Scientist: A leucine on one helix of our target, a response regulator receiver domain-containing protein from Bacteroidota, sits ringed by side chains of the binder, a nanobody.

The target is: MKVLIAEDETLLLKLLTDKFQKEDFEVIACPDGFSAIEMYDKEFPDIVITDLQMPFSNGFELIFHIRNTRESSTPIIVLSNTNIESKIITSLELGASDFIEKPFRLNELIMRVRRLINVSLVRH

The starting binder is: EVQLVESGGGLVQPGGSLTLSCAASGSYISDMLLAWYRQAPGKKRELVAGITVDGDTFYMDSVKGRFTISRDNAKNSVYLQMNSLRAEDTAVYYCTALNAGSPDDVVTLYWGQGTLVTVSS

This is the structural model for those sequences.
Amino acid sequence: MKVLIAEDETLLLKLLTDKFQKEDFEVIACPDGFSAIEMYDKEFPDIVITDLQMPFSNGFELIFHIRNTRESSTPIIVLSNTNIESKIITSLELGASDFIEKPFRLNELIMRVRRLINVSLVRH
Amino acid sequence: EVQLVESGGGLVQPGGSLTLSCAASGSYISDMLLAWYRQAPGKKRELVAGITVDGDTFYMDSVKGRFTISRDNAKNSVYLQMNSLRAEDTAVYYCTALNAGSPDDVVTLYWGQGTLVTVSS
């Protein structure tokens, strides 16, 4: 299983990468939205985890790319520190599959990742 | 709650050395991912060096071979040895800790107040 993680906070990206590798995922670690778009197209991950606010790009652009430019149903979890309801709604309307607010629990993130992957596999 | 206090910053000439220290209180750092970040005026904050719970280290490219991060869990402290300092190393240096020792823990990033390092001839 291949997960793409777009996160500009380097220490958090390292934590998530190490954790998902220990969970037997192949991890595509991306420090910004531009690299995330490029690597999505190159690697075709089974799930995407993205922050919304990143320098020089944002997670909304990545969601739009996956859903509209590539017309893909790849599961997308947004992991963000915003509690602004309009941003949560916008991400879901753009096509995010789930939203997790920071600060978060690793077990919760992993369970939601596995649920979305399992639902995707059953449908295919 | 974790509190982080940096020390050891100052004025140093190019080619010189400094040791930064970070003392943690409020909780033990033994289960935390630790790092040093820096921010120069008008620039984005960037990770300089990090050290995992298991002691594995990682560095930004421009400091590899010059900087060494270490942890002393018994003293609840993290250190950054900076050698062969350059003008571009001038920045405020921040100690950070990422609490993720248990999967049930809330993942939280803690920051120190920062210590200024100035490299000038």

What holds them together?

Colleague: These structures and outcomes are all computed predictions, untested by experiment. Numbering sequentially along each chain, that is target Leu11, met by binder Leu33, Ala35, Tyr37, Leu47 and Leu98. The binder's CDR3 loop also runs along target residues 103 to 107.

Scientist: Binder Val107 touches target Leu15, Phe104 and Leu106. What does tryptophan in place of Val107 mean for engagement?

Colleague: Probably far weaker engagement. No reliable pose emerges, perhaps because this loop cannot accommodate the large ring.

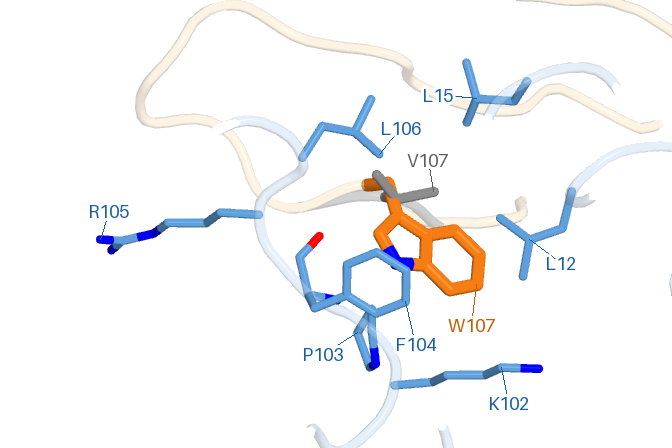
Tryptophan (orange) in place of Val107 (gray), with target residues including Leu15, Phe104 and Leu106 in blue. These views use one predicted model apiece and draw its polar contacts as dashes; the text follows the consensus of the predictions, so the two can differ.

Scientist: What does leucine in place of Val107, at the same patch, do to affinity?

Colleague: Predicted affinity holds steady. Leucine loses target Leu106 but keeps Leu15 and Phe104, including the backbone hydrogen bond to Phe104. A modestly larger aliphatic group seems tolerable.

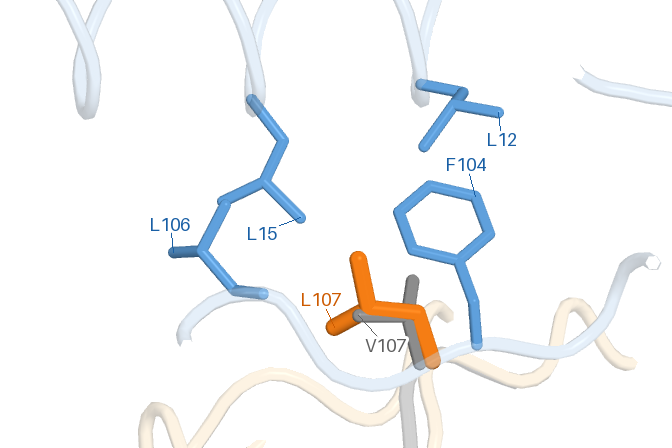
Leucine in place of Val107, with target Leu12, Leu15, Phe104 and Leu106.

Scientist: Binder Asp104 hydrogen-bonds to target Asn107 and, through its backbone, Arg105. With serine in place of Asp104, does binding go down?

Colleague: No, it is predicted to stay level. Only the Arg105 bond survives, suggesting the other contributes little.

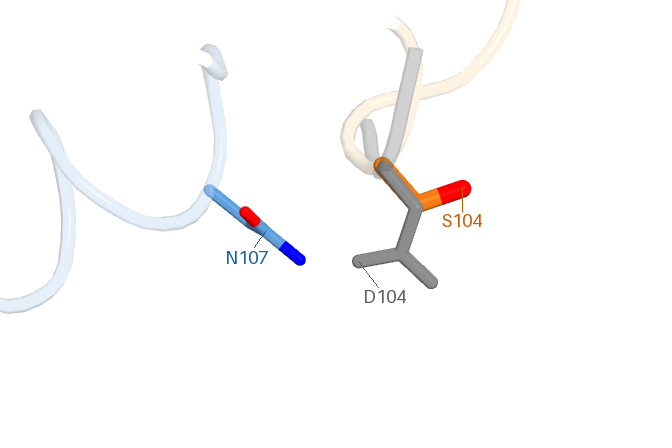
Serine in place of Asp104, with target Asn107.

Scientist: Binder Val106 rests against target Pro103 and Arg105. Predict engagement with proline in place of Val106.

Colleague: Probably no change. Proline still meets target Pro103, and the lost Arg105 contact appears dispensable.

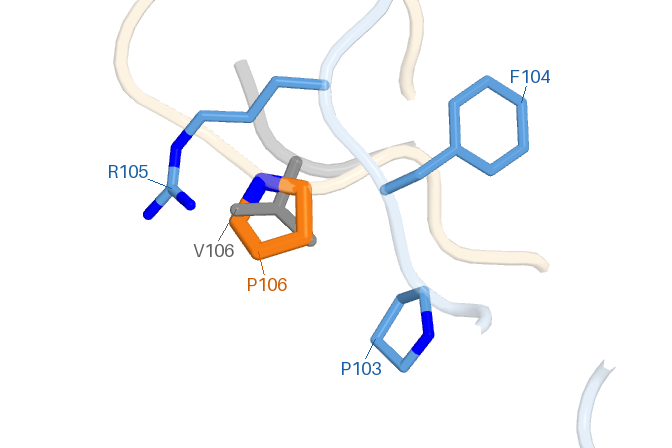
Proline in place of Val106, with target Pro103, Phe104 and Arg105.

Scientist: Binder Ala100, in CDR3, touches target Leu15. How does glutamate in place of Ala100 affect affinity?

Colleague: No meaningful change is predicted. Glutamate keeps Leu15 and adds packing and a backbone hydrogen bond with target Lys19. Restraining its flexible side chain may offset the gain.

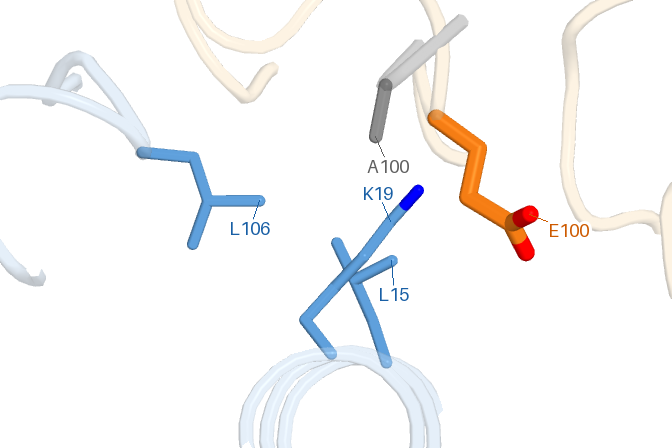
Glutamate in place of Ala100, with target Leu15, Lys19 and Leu106.

Scientist: Binder Leu109, late in CDR3, lies against target Glu9. Does binding fall with isoleucine in place of Leu109?

Colleague: No, modelled binding stays level. Isoleucine also meets Glu9, so moving the branch apparently matters little.

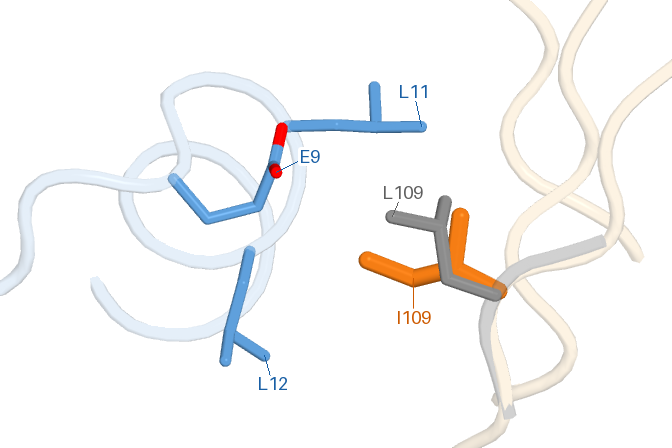
Isoleucine in place of Leu109, with target Glu9, Leu11 and Leu12.

Scientist: Back beside target Leu15, what engagement do you expect from methionine in place of Ala100?

Colleague: Probably much weaker engagement, and this candidate has no dependable pose. Glutamate is tolerated, so length alone is an unlikely cause. A long nonpolar group may favor another loop shape.

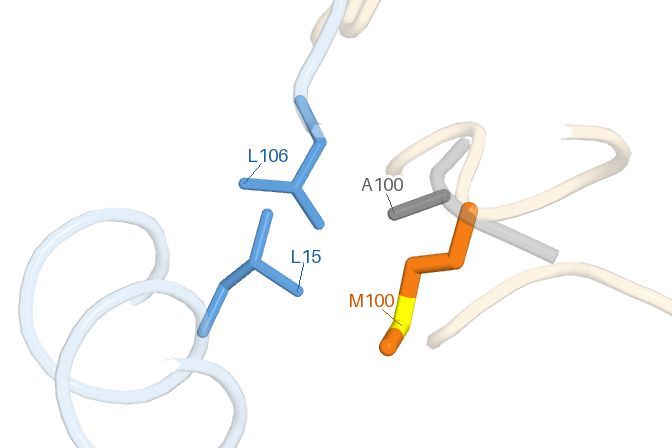
Methionine in place of Ala100, with target Leu15 and Leu106.

Scientist: What happens to affinity with glutamate in place of Val106, the valine against target Pro103 and Arg105?

Colleague: Computed affinity holds steady. Only the Pro103 contact remains, and no salt bridge to Arg105 appears despite the opposite charges.

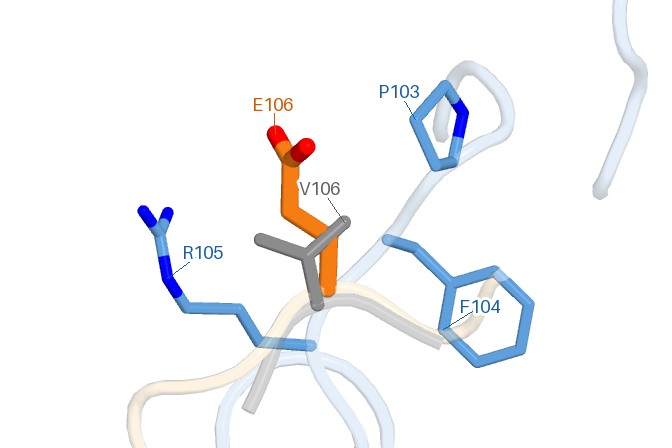
Glutamate in place of Val106, with target Pro103, Phe104 and Arg105.

Scientist: At that same spot, does asparagine in place of Val106 reduce binding?

Colleague: No, it is expected to stay level. Asparagine also touches target Pro103 alone, so this position seems fairly indifferent to polarity.

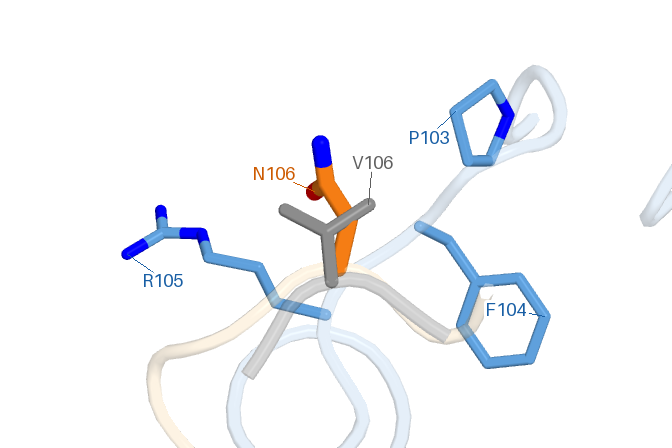
Asparagine in place of Val106, with target Pro103, Phe104 and Arg105.

Scientist: The binder's own Pro103 touches target Asn107 and makes backbone hydrogen bonds with it and Leu106. Predict engagement for tyrosine in place of Pro103.

Colleague: Probably unchanged. Tyrosine keeps those bonds, reaches target Lys19, Glu23, Leu106 and Ile110, and hydrogen-bonds to Glu23. The contacts don't explain why that brings no benefit.

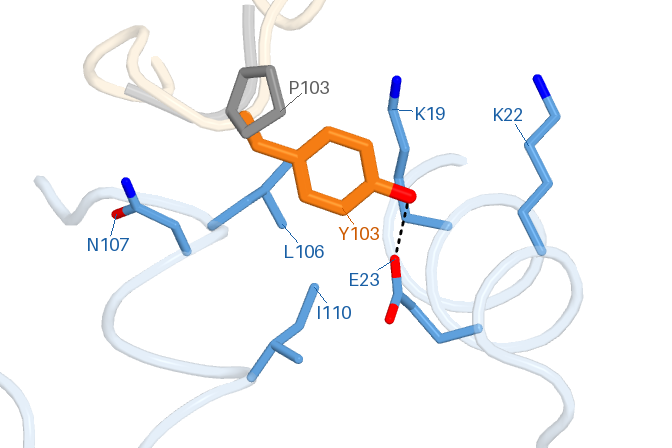
Tyrosine in place of binder Pro103, with target residues including Lys19, Glu23 and Ile110.

Scientist: And what does tryptophan in place of that same Pro103 do to affinity?

Colleague: Nothing meaningful, by prediction. It covers similar ground but loses the backbone bond to target Leu106, while binder Gly101 gains one to target Lys19. Extra coverage here seems to add little.

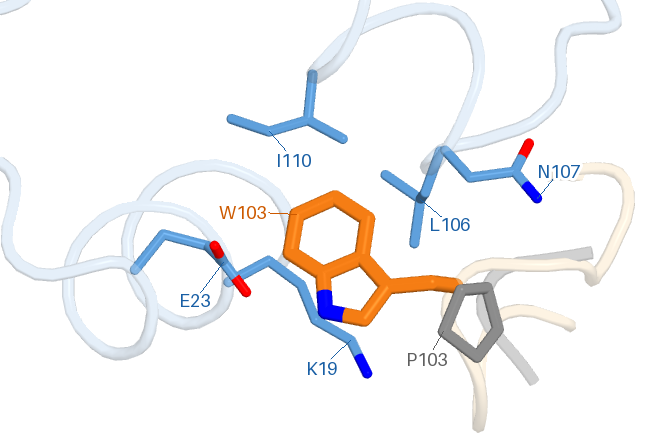
Tryptophan in place of binder Pro103, with target Lys19, Glu23, Leu106, Asn107 and Ile110.

Scientist: So the working design is still the starting sequence, with Ala100 against target Leu15. With aspartate in place of Ala100, does binding drop?

Colleague: No, predicted binding rises, and this becomes the working design. Aspartate touches target Leu15 and Leu106, and binder Val106 gains target Phe104. At target Asn107, binder Asp104 loses its hydrogen bond, while binder Pro103 loses its packing and bonds differently. A short acidic side chain may settle the loop in a way longer glutamate cannot.

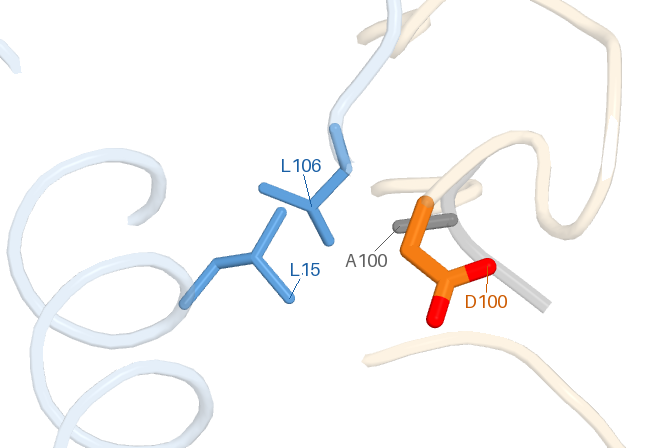
Aspartate in place of Ala100, with target Leu15 and Leu106.

Scientist: On this working design, predict engagement for tryptophan in place of Val107, which contacts target Leu15, Phe104 and Leu106.

Colleague: Probably stronger engagement, and the mutation is kept. The ring trades target Leu15 and Leu106 for Leu12, Lys102 and Pro103, retaining the packing and backbone bond with Phe104. Only Asp100 distinguishes this candidate from the earlier one with Trp107, so aspartate may position the loop to make room.

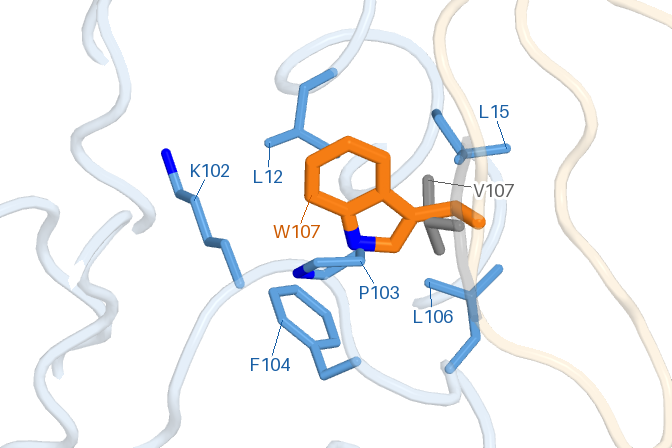
Tryptophan in place of Val107, with target residues including Leu12, Lys102, Pro103 and Phe104.

Scientist: What does methionine in place of Leu109, the leucine against target Glu9, do to affinity?

Colleague: It raises predicted affinity and joins the working design. Methionine still meets Glu9, while binder Leu33 picks up target Leu15 and binder Thr96 picks up target Leu11. Unlike leucine or isoleucine it is unbranched, which may let the surfaces fit closer.

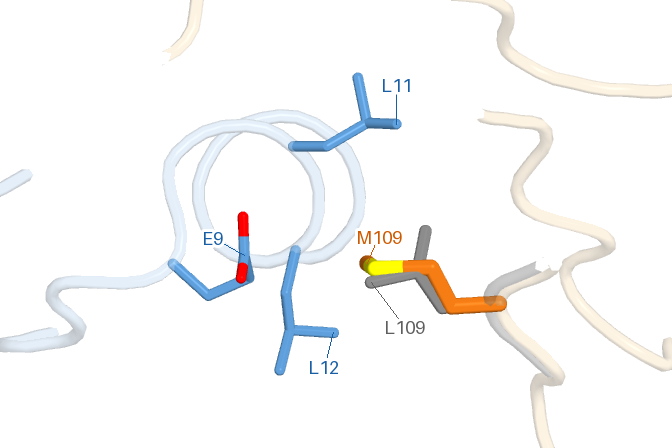
Methionine in place of Leu109, with target Glu9, Leu11 and Leu12.

Scientist: Binder Ala35, in CDR1, touches target Leu11. Does binding go down with tyrosine in place of Ala35?

Colleague: Yes, predicted binding falls sharply, and the mutation is dropped. No trustworthy pose remains, probably because the ring overcrowds the space around Leu11.

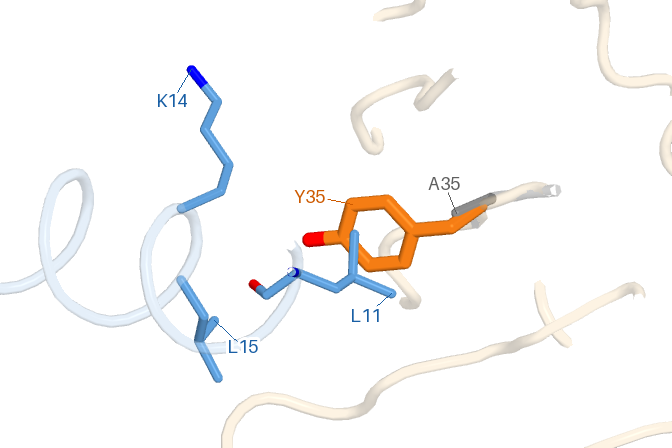
Tyrosine in place of Ala35, overlaid on the working design's pose, with target Leu11, Lys14 and Leu15.

Scientist: Which candidate ranks highest overall?

Colleague: The one carrying Asp100, Trp107 and Met109. It ranks far above the start, with a confidently predicted interface.

Its sequence is: EVQLVESGGGLVQPGGSLTLSCAASGSYISDMLLAWYRQAPGKKRELVAGITVDGDTFYMDSVKGRFTISRDNAKNSVYLQMNSLRAEDTAVYYCTALNDGSPDDVWTMYWGQGTLVTVSS

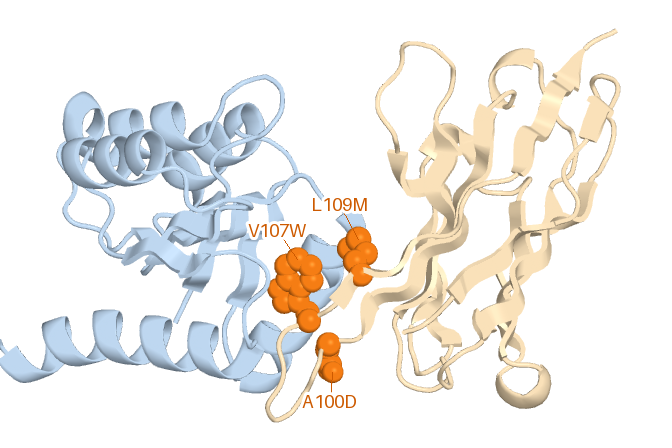
The final complex, with the target pale blue, the binder pale orange and side chains differing from the start as orange spheres.

Scientist: What does this target want from a binder?

Colleague: The predictions favor snug nonpolar packing around target Leu11 and Leu15, chiefly from binder Leu33, Leu47, Leu98 and a small residue at 35. Binder Tyr37 hydrogen-bonds to target Glu9, binder Phe58 covers target Lys14, and the CDR3 backbone bonds to target Phe104, Arg105 and Asn107.

On the binder, they favor short, acidic aspartate at 100, aromatic tryptophan at 107 alongside it, and flexible methionine at 109. Positions 103, 104 and 106 accept the tested mutations without gain. The predictions argue against tyrosine at 35, methionine at 100, and tryptophan at 107 while 100 is still alanine.